Tuning a two-helix minibinder against a bacterial pathogenicity locus protein

The starting design is a 76-residue minibinder that lays two helices against a bacterial protein annotated as Pathogenicity locus, possibly one domain of it. All structures here are models, and every gain, loss or tie in binding is a computed prediction, not a measurement.

Target sequence: MTERAEPPRSPRKRGAPDPLQTLPSVGPSLAADLRLLGVRTPEDLRGQDPQDLYDRLCALTGTRQDRCVLYCFRCAVHAASVPNPTPEEQLWWNWKDPLPPKRRSPGRVTRS

Starting binder: DEDDDDDDELVDIMERLMDAMIEAAQELMRNGGGSSSEVLAEIQRAMQSLFEAFRSLFDRLRAARRAALAARRRRR

On the binder's first helix, Asp12 and Glu15 form salt bridges with the target's Arg64, and Glu15 also pairs with Arg67. Met18 and Ile22, joined by Met47 and Phe51 from the second helix, cover a hydrophobic patch around the target's Cys68, Trp92 and Trp93. Further along the second helix, Glu52 and Arg55 meet the target's Ser29, and Arg62 rests against its Thr63.

Each mutant is built on the best design so far, the current lead, and compared with it. All mutations are in the binder, and they come in pairs, so an outcome belongs to both.

What does E15I/D19I do to the starting design?

Result: It scores far below the start, and the model cannot place it with confidence. Asp19 has no stable contact to lose, but Glu15 pairs with the target's Arg64 and Arg67. Isoleucine carries no charge, so removing that anchor is the likelier cause.

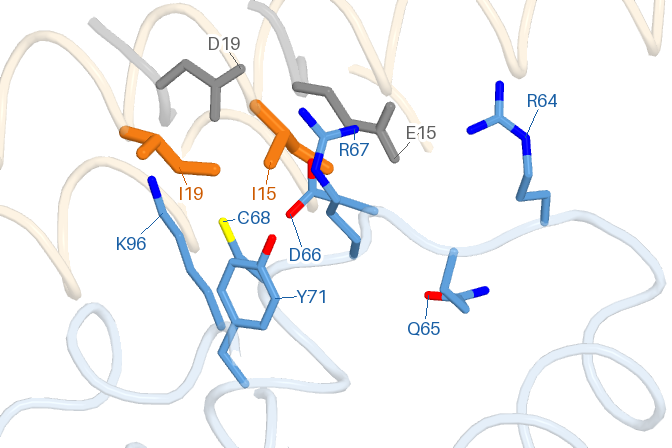
E15I/D19I laid onto the earlier pose near the target's Arg64 and Arg67, with old side chains gray, new ones orange and target residues blue. These views use one predicted model apiece and draw its polar contacts as dashes; the text goes by what most predictions agree on, which may be fewer bonds.

How does D8Q/R62F fare?

Result: The mutant lands far below the current lead. Asp8 only grazes the target's Arg64, and Gln8 makes no lasting contact, while Phe62 gives up the packing on Thr63. The binder's Val11, Asp12 and Glu15 all lose hold of Arg64 too, which suggests that the damage spreads beyond the mutated sites.

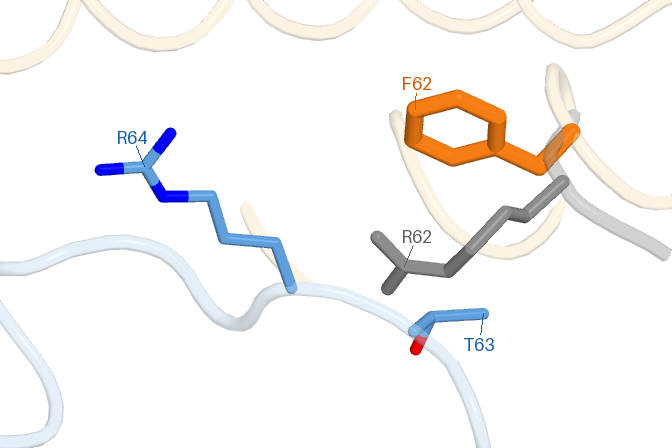
R62F beside the target's Thr63 and Arg64.

What happens with D12V/D19W?

Result: This pair also scores far below the lead. Trp19 finds new packing on the target's Tyr71, but Val12 cannot replace the salt bridge from Asp12 to Arg64. The added aromatic contact apparently does not pay for the lost charge pair.

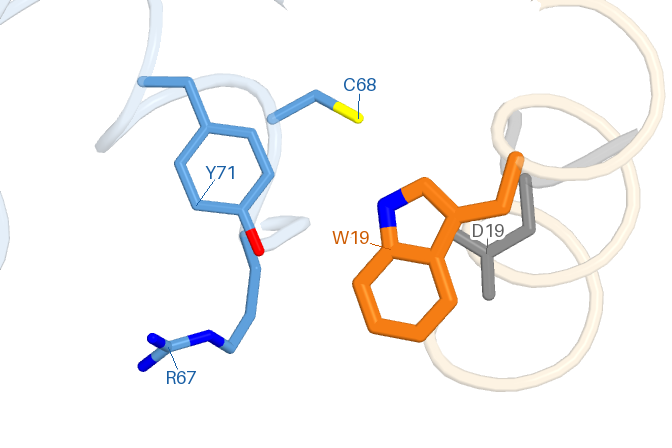
D19W with the target's Arg67, Cys68 and Tyr71.

Where does V11Y/R62T land?

Result: Below the lead. Tyr11 packs on the target's Arg64 as valine does, but the neighboring Asp12 loses its salt bridge there, perhaps because the ring crowds the site. On the second helix, the short Thr62 no longer holds Thr63.

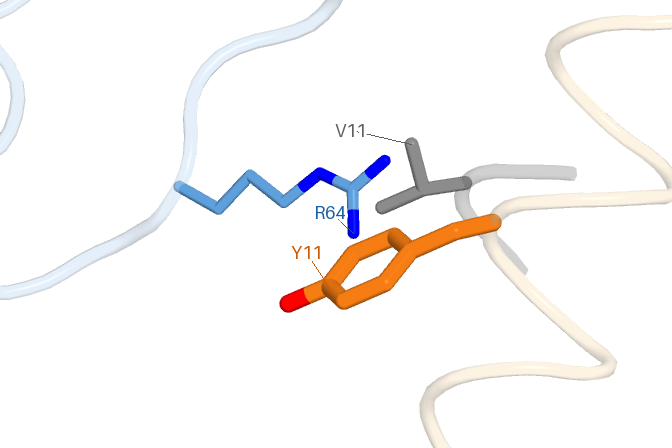
V11Y at the target's Arg64, with the old binder laid onto the new pose.

What comes of M18V/I22Y?

Result: The score drops far below the lead's. Val18 still touches the target's Cys68 and Trp92, while Tyr22 keeps Trp93 but loses Trp92. The contacts change little for so large a drop. A shorter side chain beside a bulkier one may simply fit the tryptophans less snugly.

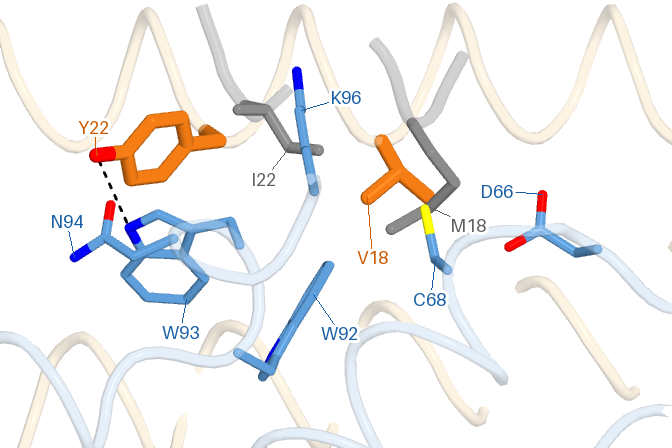
M18V/I22Y near the target's Cys68, Trp92 and Trp93.

How does M14Y/Q48V compare?

Result: It comes in below the lead. Tyr14 packs on the target's Asp66 much as methionine does, and Val48 settles on Ser25, which Gln48 only brushes. The binder's Gln44 loses its hydrogen bond to the backbone of Gln90, but other contacts appear, so no clear cause stands out.

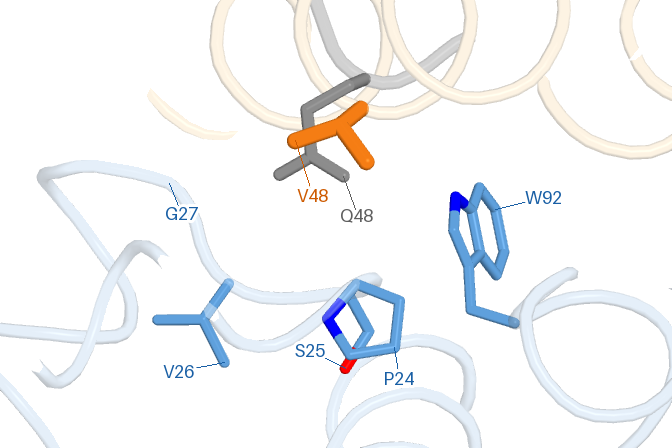
Q48V beside the target's Pro24 to Gly27 and Trp92.

What is the effect of M14N/E52Y?

Result: The mutant scores below the lead. Asn14 trades packing on the target's Asp66 for a hydrogen bond. Tyr52 bonds to the backbone of Ser25 and Gly27, replacing the bond from Glu52 to the backbone of Ser29. These look like reasonable swaps, and the contacts alone do not explain the decline.

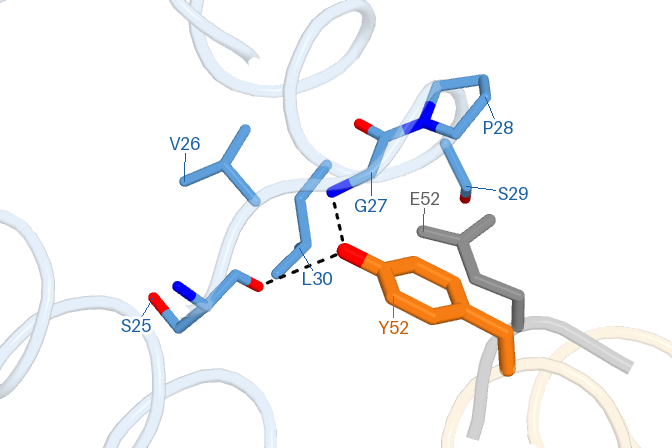
E52Y along the target's Ser25 to Leu30.

And if the same tyrosine comes as part of I22K/E52Y?

Result: The design falls far below the lead, with no reliable pose. Since the previous mutant still docks with Tyr52, suspicion falls on Lys22. It puts a charge where isoleucine covers the target's Trp92 and Trp93, close to the target's own positive Lys96.

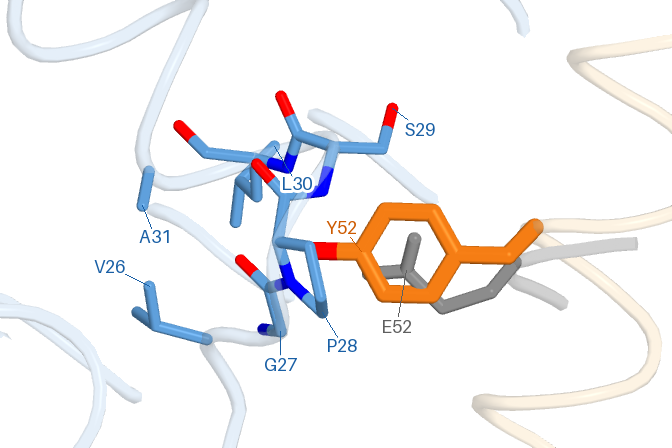
E52Y laid onto the earlier pose, near the target's Gly27 to Leu30.

What does E15D/F51H bring?

Result: It scores above the starting design and becomes the current lead. The shorter Asp15 keeps the salt bridge to the target's Arg64 and the hydrogen bond to the backbone of Arg67, though it loses the salt bridge to Arg67. His51 gives up the contact Phe51 has with Cys72, still packs on Cys68, Val69 and Trp92, and adds a hydrogen bond to Asp66.

A polar ring plausibly suits this spot, where a hydrophobic patch meets an acidic residue, though either mutation could be responsible. In this model the binder's Asp8 also grips Arg64, and its Arg55 packs on Val69.

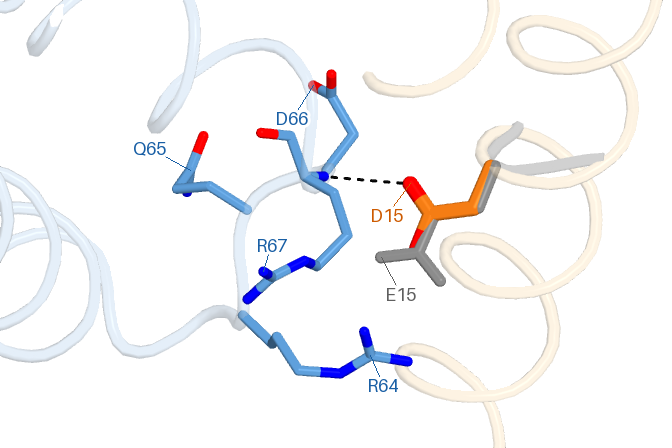
E15D beside the target's Arg64 to Arg67.

On this new background, how does I22E/R62Y do?

Result: It scores below the lead. Tyr62 preserves the packing on the target's Thr63. Glu22 keeps Trp93 and gains a salt bridge with Lys96, but lets go of Trp92. As with tyrosine and lysine here, the inference is that isoleucine covers the two tryptophans better.

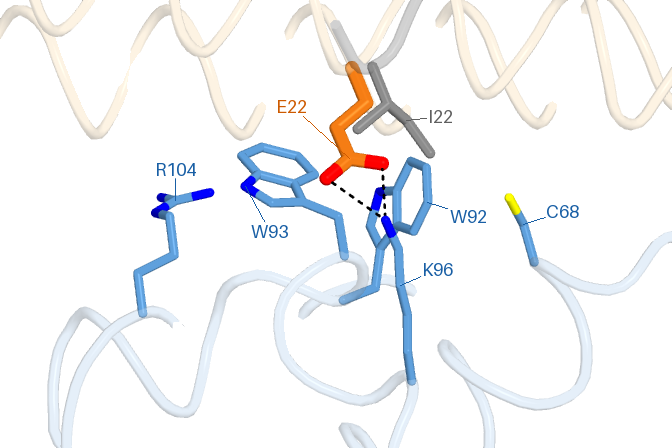
I22E with the target's Trp92, Trp93 and Lys96.

What about D8K/R62S?

Result: This one ends up far below the lead. Asp8 holds the target's Arg64 through a salt bridge and a backbone hydrogen bond, whereas Lys8 hardly reaches it and would be expected to repel it. Ser62 also drops the Thr63 contact, so both mutations take something away.

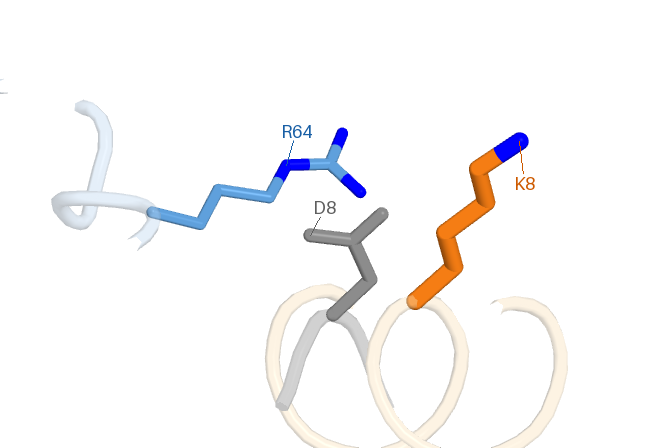
D8K next to the target's Arg64.

How does E52W/R62N turn out?

Result: Its score sits below the lead's. In the lead, Glu52 hydrogen bonds to the backbone of the target's Gly27 and Ser29, while Trp52 merely leans on Ser29. Exposed backbone NH groups generally welcome a carboxylate, which tryptophan cannot supply. Asn62 loses Thr63 as well.

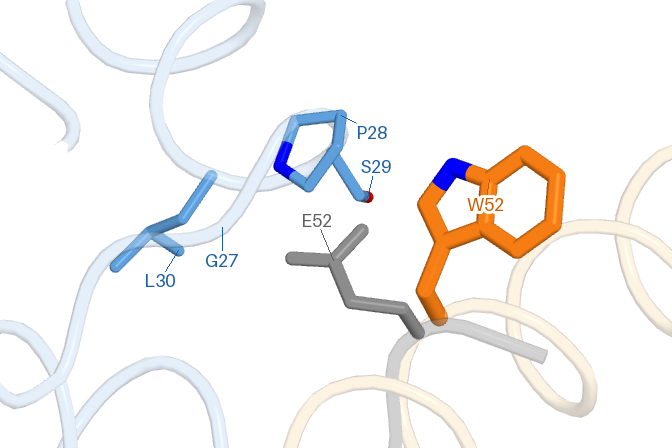
E52W near the target's Gly27 to Leu30.

What does E52H/R55K change?

Result: The pair scores below the lead. His52 touches the target's Ser29 without either backbone hydrogen bond. Lys55 retains the contacts with Asp33, Gln65 and Val69, but not the bond to Ser29 or the salt bridge that Arg55 makes with Asp66 in the lead. Arginine's broad tip can probably serve more partners at once.

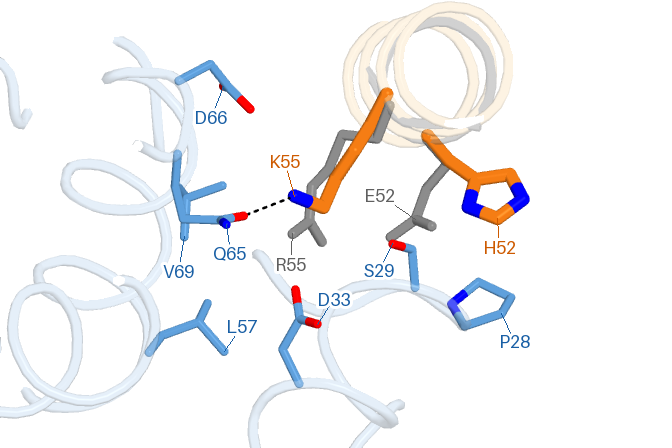
E52H/R55K among the target's Ser29, Asp33, Gln65, Asp66 and Val69.

Where does M47Y/E52L leave the design?

Result: Far below the lead. Met47 spans the target's Trp92 and Trp93, but Tyr47 touches only Trp92, and the binder's Met18 loses that tryptophan. A rigid ring may disrupt packing that flexible methionine allows. Meanwhile, the side chain of Leu52 has no way to hydrogen bond to the backbone at Gly27 and Ser29.

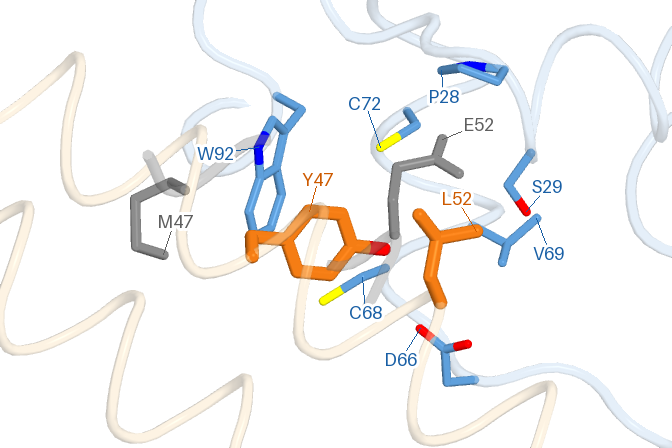
M47Y/E52L with target residues including Ser29, Cys68 and Trp92.

How does D15V/Q48N perform?

Result: It ranks below the lead. Val15 loses the salt bridge to the target's Arg64 and only skims Arg67. Asn48 exchanges the bond from Gln48 to the backbone of Val26 for hydrogen bonds to Trp92 and the backbone of Pro24. That looks like a fair trade, making the missing acid the likelier problem.

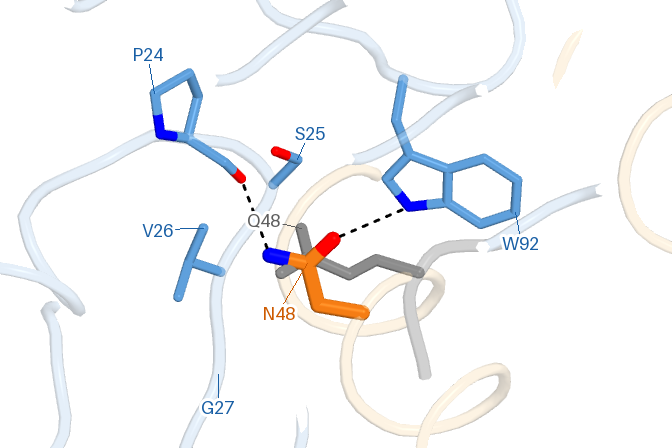
Q48N beside the target's Pro24, Ser25, Val26 and Trp92.

What follows from D15S/E52R?

Result: The mutant scores far below the lead, and no trustworthy pose emerges. Two acidic contacts go at once: serine cannot form a salt bridge with the target's Arg64, and arginine offers hydrogen bond donors where the backbone around Ser29 appears to want an acceptor.

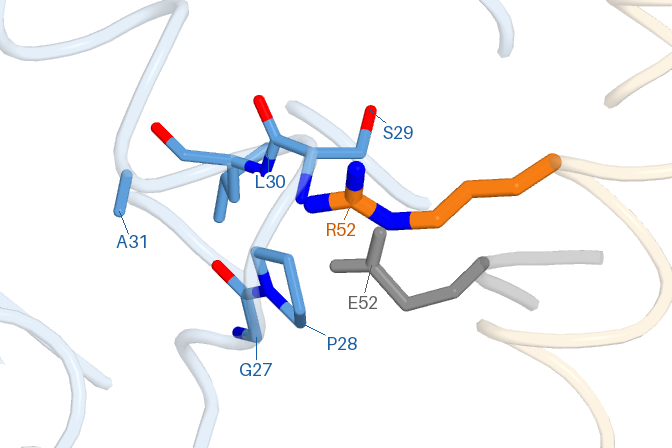
E52R laid onto the earlier pose, near the target's Gly27 to Ala31.

How does D8E/E52D measure up?

Result: It scores about level with the lead, which stays in place. Glu8 keeps the salt bridge to the target's Arg64, though not the backbone hydrogen bond. Asp52 still bonds to the backbone of Ser29 and packs along Gly27 to Ser29. At both positions, the acidic group seems to matter more than side chain length.

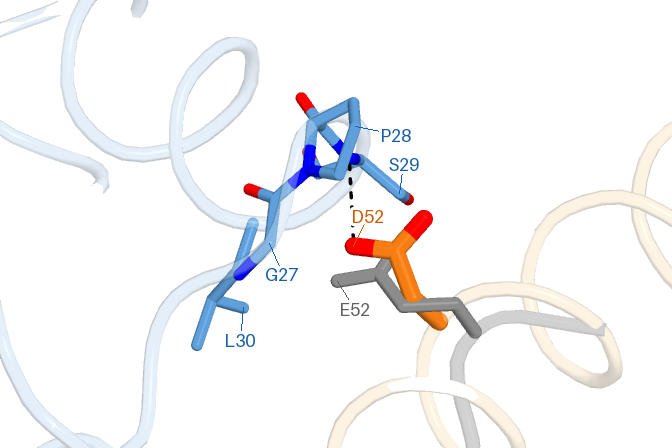
E52D against the target's Gly27, Pro28 and Ser29.

What happens with A41R/Q48N?

Result: The mutant scores above the current lead and takes its place. Asn48 again hydrogen bonds to the target's Trp92 and the backbone of Pro24, linking two parts of the site, this time with Asp15 intact. The binder's Ala25 also gains packing on Trp93, while Gln44 loses Leu91 and Glu52 slips off Gly27. Neither alanine nor arginine at position 41 holds a steady target contact, so Asn48 is the more visible explanation, but an indirect effect of Arg41 remains possible.

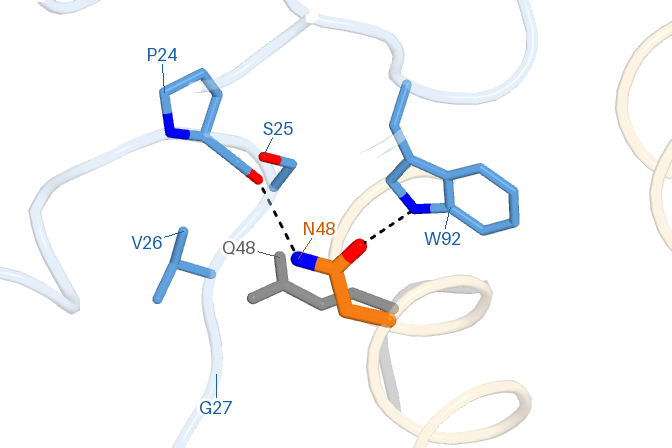
Q48N with the target's Pro24 to Gly27 and Trp92.

The best design overall is therefore E15D/A41R/Q48N/F51H. It scores far above the start, and its interface is predicted with confidence.

Final binder: DEDDDDDDELVDIMDRLMDAMIEAAQELMRNGGGSSSEVLREIQRAMNSLHEAFRSLFDRLRAARRAALAARRRRR

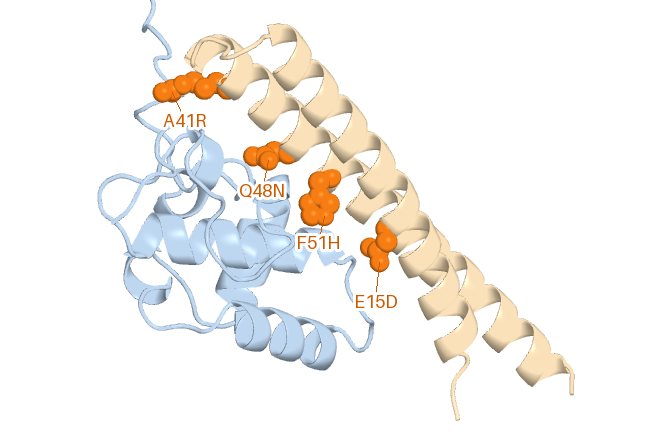
The whole final complex, with the target pale blue, the binder pale orange and side chains that differ from the start as orange spheres.

So what does this target want? The predictions favor acidic side chains at binder positions 8, 12 and 15, gathered around the target's Arg64. Over its Cys68, Trp92 and Trp93, they favor nonaromatic hydrophobic residues: Met18, Ile22 and Met47. At the edges of that patch, the best design uses polar side chains, with Asn48 bonding to Pro24 and Trp92, and His51 to Asp66. Further along, the models prefer glutamate or aspartate at 52 for the backbone of Ser29, Arg55 to reach Ser29, Asp33 and Gln65, and Arg62 against Thr63.

With the caveat that no mutation is tested alone, the predictions argue against neutralizing or reversing those acids, placing a charge at 22, or putting tyrosine at 11, 14, 22 or 47. A new contact is a poor guide when it comes at the cost of a salt bridge to Arg64 or of close packing on the two tryptophans.